The starting design is a nanobody directed at a bacterial nucleotidyl transferase of the AbiEii/AbiGii toxin family. All structures here are models, and whether an edit strengthens, weakens or preserves binding is decided by computation, not measurement.

Target sequence: MATAFDRLADLLRALNEESVCYILFGGQAVNLHGIPRFTDDIDLFVEPTDENVERLRHALRRLWNDPAIEEIQAVDLRGDYAVIRYGTPDGFPIDLAARIGDAFRFEDVQSETLMVGTVPARVATARMLYRMKRDTMRPIDHADAADLKAKFAINDD

Starting nanobody: QVQLQESGGGLVQPGGSLRLSCIASGRTSSIYMMGWFRQVPGKERTFVSGIEWGTGETYYVNSVKGRFTISRDRAKNTVYLQMNSLKPEDTAVYYCAAAVNKFAVRYWGQGTQVTVSS

A model of the two together, with the target as the first chain:
């Protein structure tokens, strides 16, 4: 049975091999910054071009033979608050976003390379994760924001 | 486009109660969660309480648990915050907020002042 770590590494490897423009964020990114928490969701910020989303579909086809992959389209990521939830055949969701309102477009998200086992990943910085989480309505996001701020000595804007 | 209108703020003595209301109007079908933030002048606004629109699941910051109760009336597109056992540190402008997904509050109200003082 694949672990959550193994599933993340397999996805990131596929994304890298297909040259997908993505940034990992959310709870998995918090884990990679050294703040442990359980999460099954994988949250990806992606560049919302037809070319990049085609590469994303190719990456997902390396992992699953699932016709629902074809429903993932760039046009559905271009809304200011659009999120596509892809429920993988392995029973965990991948949430895809390209923009969070006026605050964050794909090009605005600060990222760095962190390792998931042997797989390099583009991951939102601790400061960027703090900014993304402090104004949500979910308690886990606020807990993450507080932990990130303390660990990385993040100052408020 | 969604408009949020708060009401129910005011001046109250310590230990008193207030009930805030927030009515959502416009294209409300996109609402994922509604809730409340508060802001003291010179400080960042902070989360107070929220409710998932579909499930009714509720969330509270620790400092208000047991004193504040959030509820919703889906037929009226209204969220309520019952604030009991109010303390001077609850003094703030309270903003209604609506999130359209797990990542983002999209809509903010104008705010309603709550003042708790002797």
């Amino acid at each position: 049975m694949a672990t959550a770590f193994d599933r993340l590494a397999d996805l990131l490897r596929a994304l890298n091999e297909e040259s997908v423009c993505y940034i990992l964020f959310g709870g998995q990114a918090v884990n990679l910054h050294g703040i442990p928490r359980f999460t099954d969701d994988i949250d990806l910020f992606v560049e919302p071009t037809d070319e990049n989303v085609e590469r994303l579909r190719h990456a997902l086809r390396r992992l699953w033979n699932d016709p629902a992959i074809e429903e993932i389209q760039a046009v559905d990521l271009r809304g200011d608050y659009a999120v596509i939830r892809y429920g993988t055949p392995d029973g965990f969701p991948i949430d895809l976003a390209a923009r969070i309102g006026d605050a964050f477009r794909f090009e605005d998200v600060q990222s760095e390379t962190l390792m998931v086992g042997t797989v390099p990943a583009r991951v939102a910085t601790a400061r960027m994760l703090y900014r993304m989480k402090r104004d949500t309505m979910r308690p886990i996001d606020h807990a993450d924001a507080a932990d990130l701020k303390a660990k990385f000595a993040i100052n408020d804007d | 486009q969604v408009q949020l209108q708060e009401s129910g703020g005011g001046l109250v003595q310590p230990g008193g109660s207030l009930r805030l209301s927030c009515i959502a109007s416009g294209r409300t079908s996109s609402i994922y969660m509604m809730g409340w933030f508060r802001q003291v002048p010179g400080k960042e606004r902070t989360f107070v309480s929220g409710i998932e629109w579909g499930t009714g699941e509720t969330y509270y910051v620790n400092s208000v648990k047991g004193r504040f109760t959030i509820s919703r009336d889906r037929a009226k597109n209204t969220v309520y915050l019952q604030m009991n056992s109010l303390k001077p540190e609850d003094t703030a402008v309270y903003y209604c907020a609506a999130a359209v997904n797990k990542f983002a509050v999209r809509y903010w109200g104008q705010g309603t002042q709550v003042t708790v003082s002797s």

Residues are numbered sequentially along each chain, not by an antibody scheme. CDR3 makes most of the contacts. Its K102 forms salt bridges with target D41, D43 and D95, while its F103 packs against target F25, D43, V83, D95 and I100. Flanking loop residues rest on target Y81, and the binder's M33, F37 and F47 gather around target M137. Each step edits the template, meaning the best design so far.

The first step is N101->D/F103->V/R106->N. N101 hydrogen-bonds to the backbone of target Y81, F103 fills the pocket by target F25, and R106 lies against target Y81. The predicted outcome is a steep decline in binding. No reliable pose emerges, though losing a ring and adding an acid near the target's aspartates could both be costly.

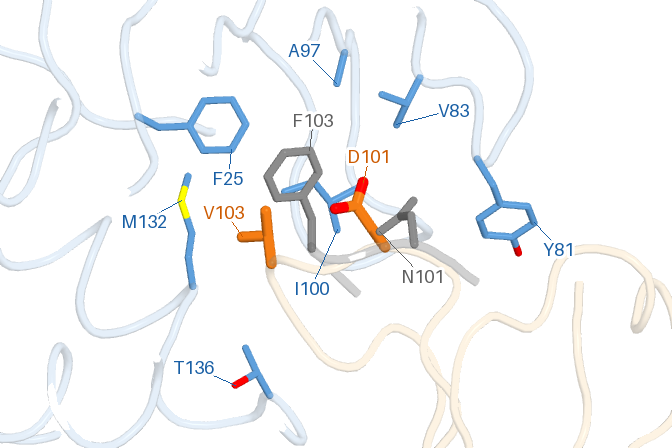
F103->V and N101->D near target F25, Y81 and V83, with old side chains gray, new ones orange and target residues blue. These views use one predicted model apiece and draw its polar contacts as dashes; the discussion ignores those that don't recur across predictions.

V100->L/A104->L enlarges two residues that touch target Y81. In this binder, the pair reduces predicted binding. The model cannot place the variant with confidence, so crowding is only a guess.

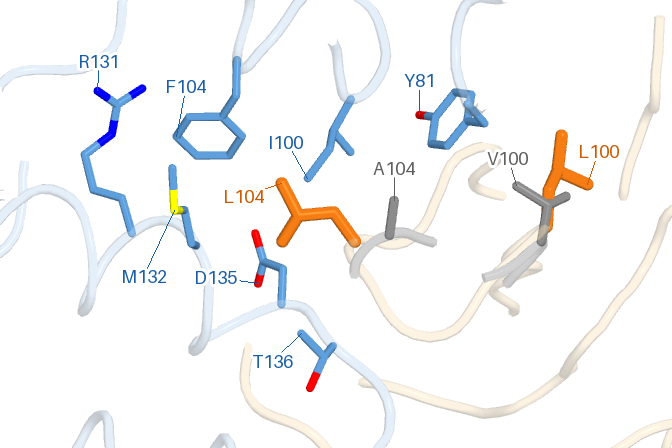
A104->L and V100->L near target Y81, I100 and F104.

A97->D/F103->Y alters an alanine grazing target M137 and the pocket phenylalanine. The variant is predicted to underperform the template badly. Its pose is uncertain; position 97 usually faces into the nanobody fold, where a charge may be disruptive.

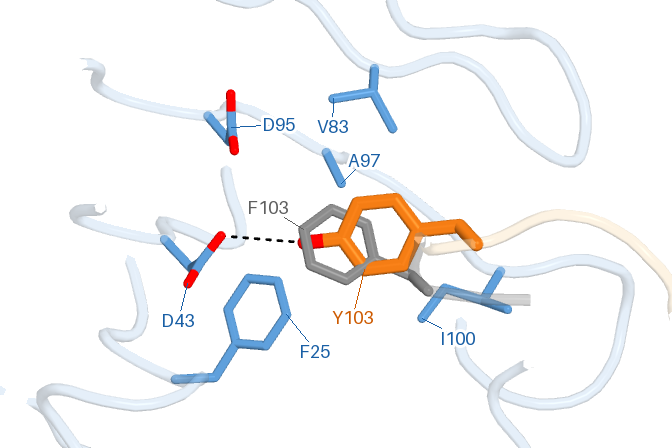
F103->Y near target F25, D43 and V83.

F103->Y/A104->G/V105->A changes the pocket residue and trims side chains touching target Y81 and M137, respectively. The variant is expected to fall short of the template. Again no dependable pose results, and glycine may have loosened the loop.

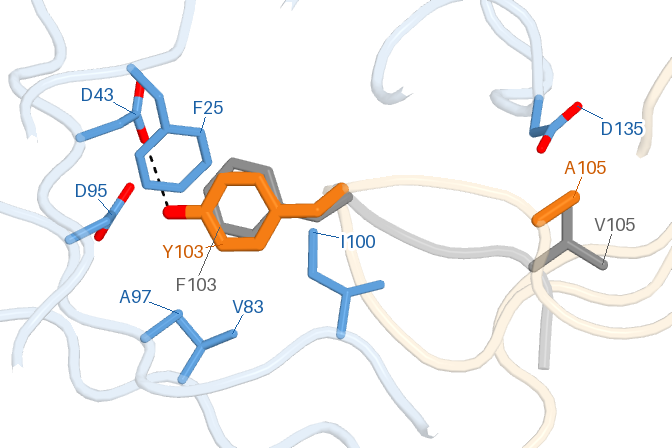
F103->Y and V105->A near target F25, D43 and D135.

Y59->V/A104->N edits a CDR2 contact with target P139 and a CDR3 contact with target Y81. The computed outcome is essentially no change. V59 still meets the proline, and N104 hydrogen-bonds to the backbone of target G101, perhaps offsetting packing lost by the binder's N101 and F103.

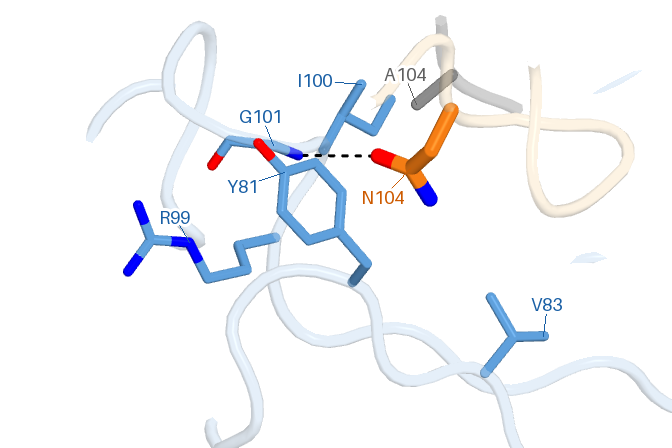
A104->N near target Y81, I100 and G101.

A99->G/V100->E replaces residues resting on target M137 and Y81, respectively. These edits leave predicted binding about where it was. Both contacts dwindle, suggesting that neither original side chain contributed much.

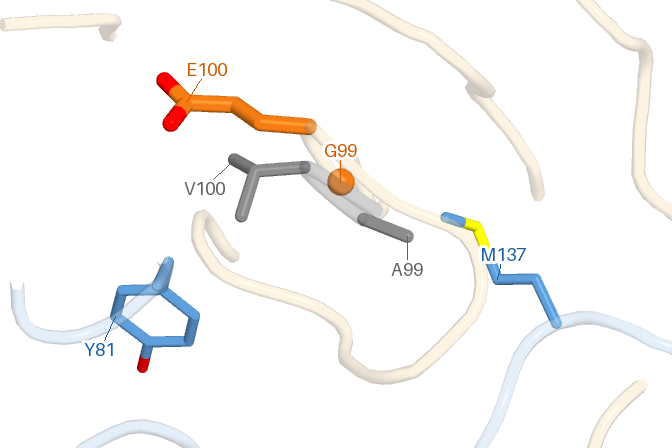
A99->G and V100->E near target Y81 and M137.

F103->Y/R106->T edits the pocket residue and the arginine against target Y81. The binder is predicted to outbind the template, and replaces it. Y103 retains most of the ring's packing and adds a hydrogen bond to target D43, while T106 still touches target Y81. A hydroxyl plausibly suits this pocket's acidic rim, so the earlier losses with tyrosine may reflect its companion edits, although its own effect is not isolated.

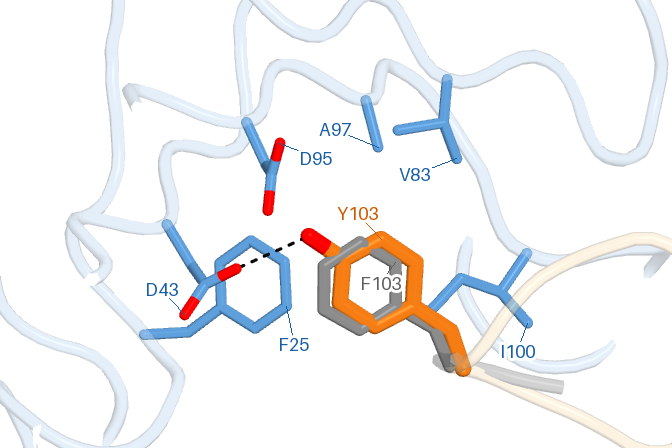
F103->Y near target F25, D43 and V83.

N101->D/Y103->S alters the asparagine bonded to the backbone of target Y81 and the new tyrosine. The variant is expected to fall far below the template. That backbone bond disappears, S103 touches only target I100, and the binder's K102 loses its bridges to target D41 and D43. The loop's tip seems to depend on its residues holding one another in place.

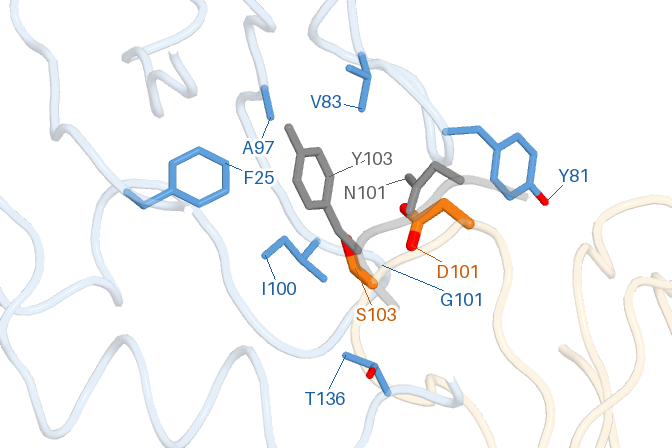
Y103->S and N101->D near target F25, Y81 and I100.

Y59->H/V105->A/T106->Q changes contacts with target P139, M137 and Y81, in that order. The predicted outcome is an improvement, and all three edits enter the template. H59 stays on the proline, A105 forms a backbone-to-backbone hydrogen bond with target D135, and Q106 extends to target G101. Framework residues E44 and R45 gain salt bridges to target R134 and D135, respectively, suggesting that the nanobody settles closer on this side.

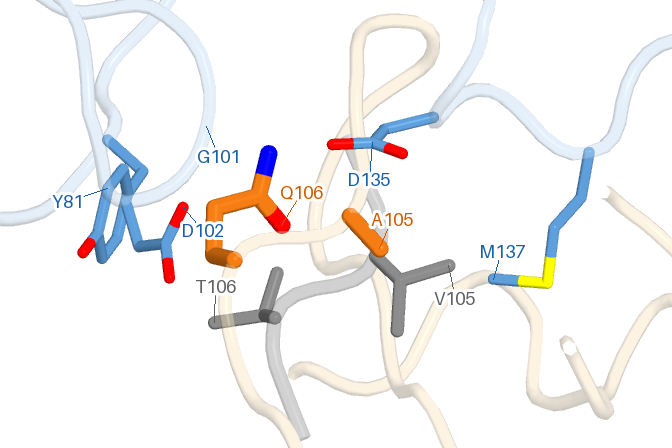
V105->A and T106->Q near target Y81, G101 and D135.

R27->K/K102->R/A104->L involves a CDR1 residue with no steady contact, the lysine among the target's aspartates, and an alanine now against target D135. The combination sharply reduces predicted binding. R102 keeps the salt bridges and L104 adds packing, so the contacts explain little. One possibility is that the larger guanidinium sits poorly near target R85 and R138.

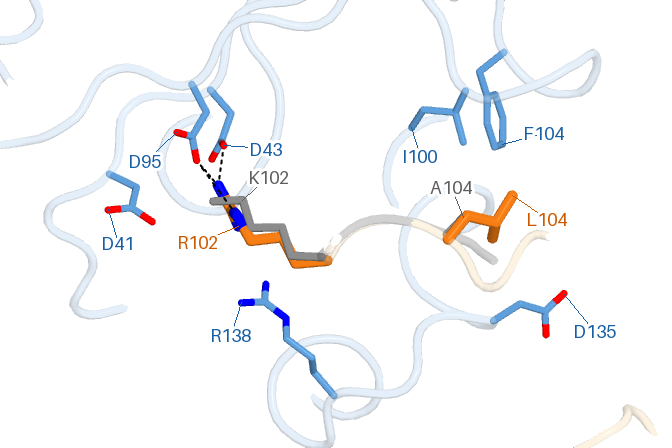
K102->R and A104->L near target D41, D43, D95 and F104.

R27->S/Y103->I/A105->G edits the same free CDR1 position, the tyrosine bonded to target D43 and the alanine bonded to target D135. The binder is predicted to underperform the template. Both of these bonds vanish, as do the bridges from binder K102 to target D41 and D43. I103 still packs on target F25 and V83, so hydrophobic contact alone appears insufficient.

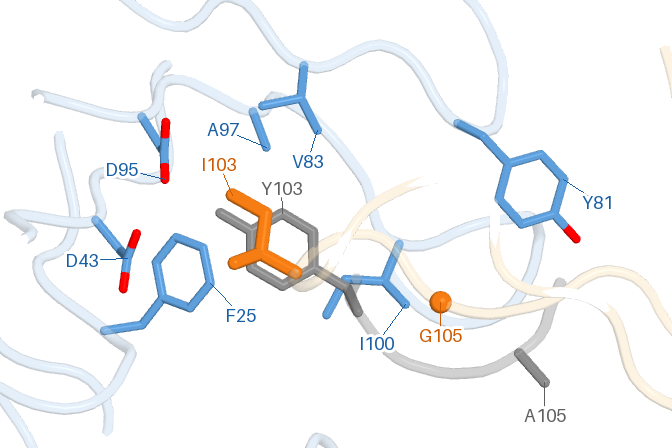
Y103->I and A105->G near target F25, D43 and V83.

A98->P/Y103->L replaces an alanine brushing target M137 and the pocket tyrosine. The variant is expected to fall well short of the template. No trustworthy pose is found; proline may distort the base of CDR3, and leucine cannot hydrogen-bond through its side chain.

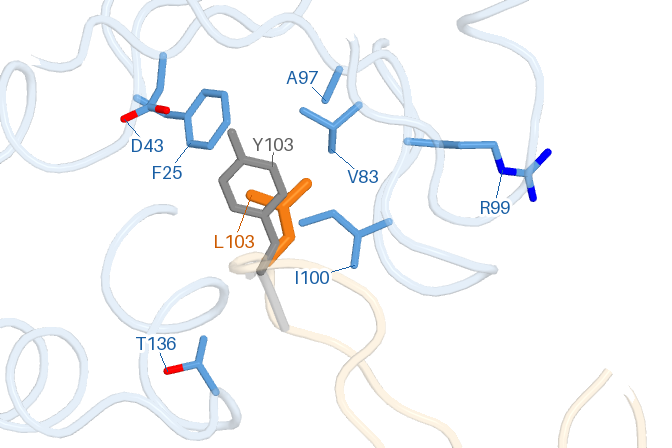
Y103->L near target F25, D43 and V83.

M33->V/K102->S shortens a contact with target M137 and the salt-bridging lysine. The computed outcome is a large decline. V33 still reaches the methionine, but S102 retains only a contact with target R138. Leaving the aspartates without their positive partner is the likelier cause.

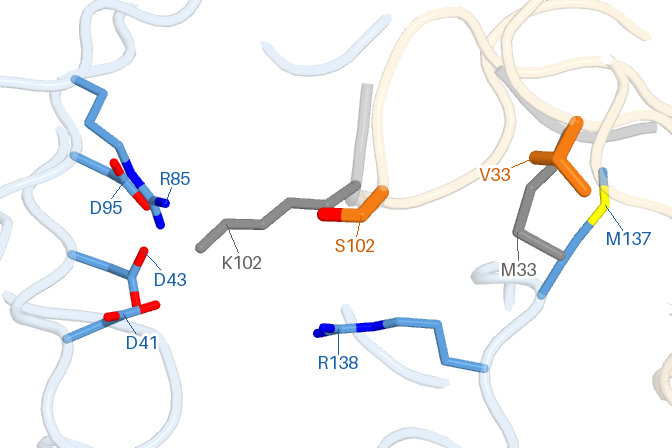
K102->S and M33->V near target D41, D43, D95 and M137.

R27->L/V100->F changes the noncontacting arginine and a valine that now only skims target Y81. The pair greatly boosts predicted binding and is carried forward. L27 makes no steady contact, but F100 packs on target Y81, which also gains a hydrogen bond from binder S29. An aromatic ring probably covers this tyrosine better than valine, leucine or glutamate, though removing the charge at 27 may contribute.

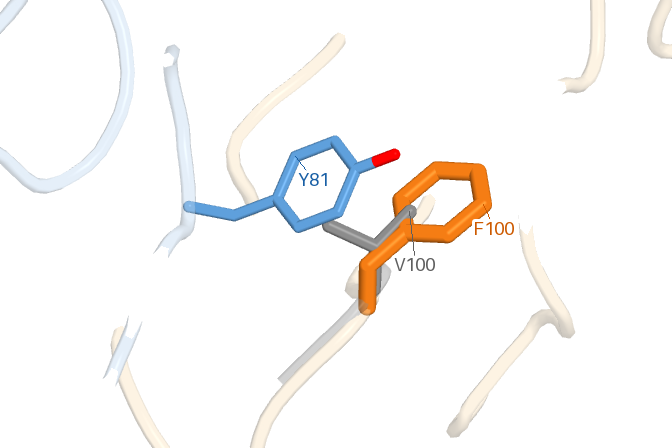
V100->F beside target Y81.

A104->H/Q106->Y replaces an alanine against target F104 and D135 and a glutamine against target Y81, I100 and G101. The binder is predicted to underperform the template by a wide margin. Its placement is unresolved, and there may be too little room for the added rings.

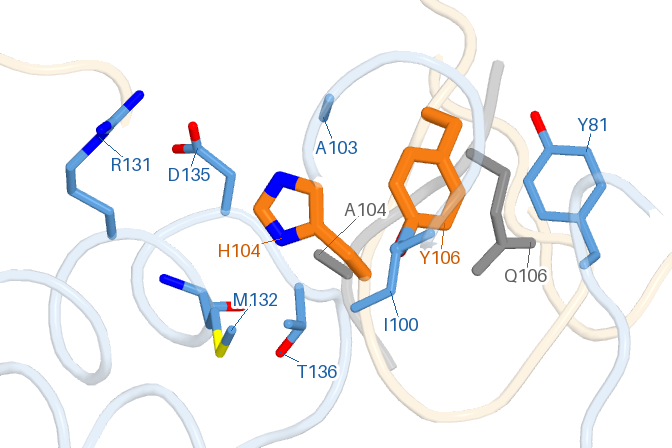
A104->H and Q106->Y near target Y81, I100 and D135.

Y103->R/Y107->W edits the pocket tyrosine and another that hydrogen-bonds to target D80 and packs on target Y81. The variant is expected to bind much more weakly than the template. R103 bridges to target D43 and D95 but gives up target V83 and I100, while binder K102 loses its bridge to target D43. W107 packs without the hydrogen bond. The added charge apparently competes with the lysine and does not make up for these losses.

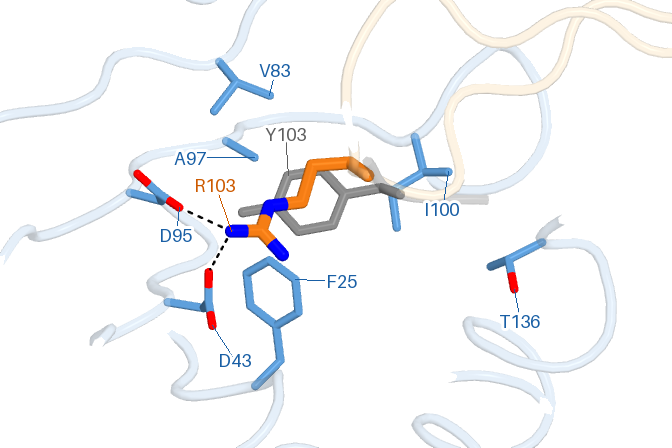
Y103->R near target F25, D43 and D95.

K102->N/A105->R removes the lysine facing the aspartates and enlarges the alanine bonded to target D135. The predicted outcome is a severe decline, with no credible pose. Asparagine cannot form the salt bridges, and arginine may be too bulky for the close backbone approach.

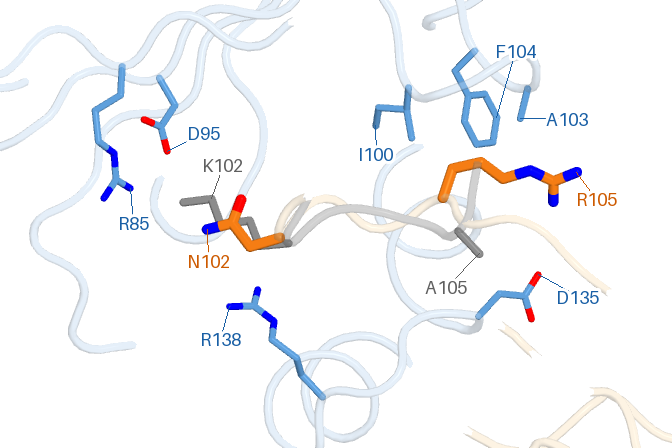
K102->N and A105->R near target D95, D135 and R138.

Y32->Q/G35->Y alters CDR1 residues that lightly touch target R138 and M137, respectively. These edits strongly reduce predicted binding. The pose is again uncertain, but a tyrosine in place of glycine could crowd the space around target M137.

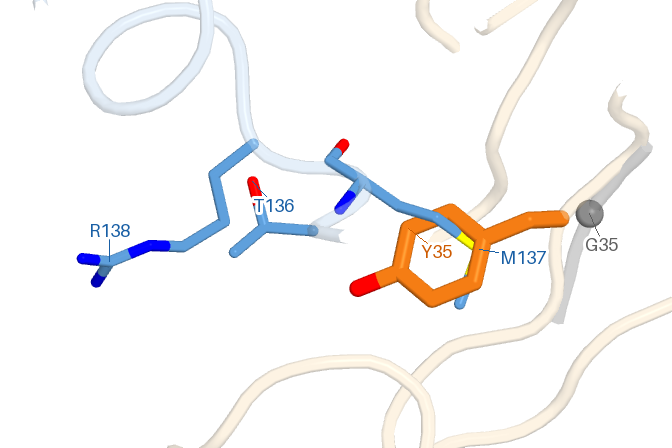
G35->Y near target T136, M137 and R138, with the variant laid onto the earlier design's pose.

The best design overall carries R27->L/Y59->H/V100->F/F103->Y/V105->A/R106->Q. It has a confidently modelled interface and is predicted to bind far better than the start.

Final nanobody: QVQLQESGGGLVQPGGSLRLSCIASGLTSSIYMMGWFRQVPGKERTFVSGIEWGTGETHYVNSVKGRFTISRDRAKNTVYLQMNSLKPEDTAVYYCAAAFNKYAAQYWGQGTQVTVSS

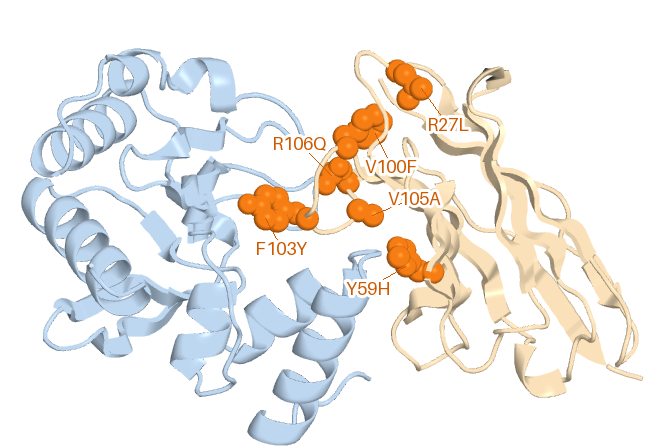
The whole final complex, with the target pale blue, the binder pale orange and side chains that differ from the start as orange spheres.

Against this target, the predictions favor an interface carried by CDR3. Lysine at binder position 102 meets target D41, D43 and D95, and tyrosine at 103 combines packing on target F25, V83 and I100 with a hydrogen bond to target D43. Target Y81 is best surrounded by an aromatic at 100, asparagine at 101, glutamine at 106 and tyrosine at 107. Alanines at 104 and 105 suit the close approach to target D135. Binder M33, F37 and F47 cover target M137, E44 and R45 supply complementary charges, and position 59 appears tolerant.

The predictions disfavor replacing the binder's K102, even with arginine, removing the ring at 103, placing an acid at 97 or 101 or a proline at 98, and adding bulk at 35, 104 or 105. Because the edits came in groups, these preferences remain inferences about the individual positions.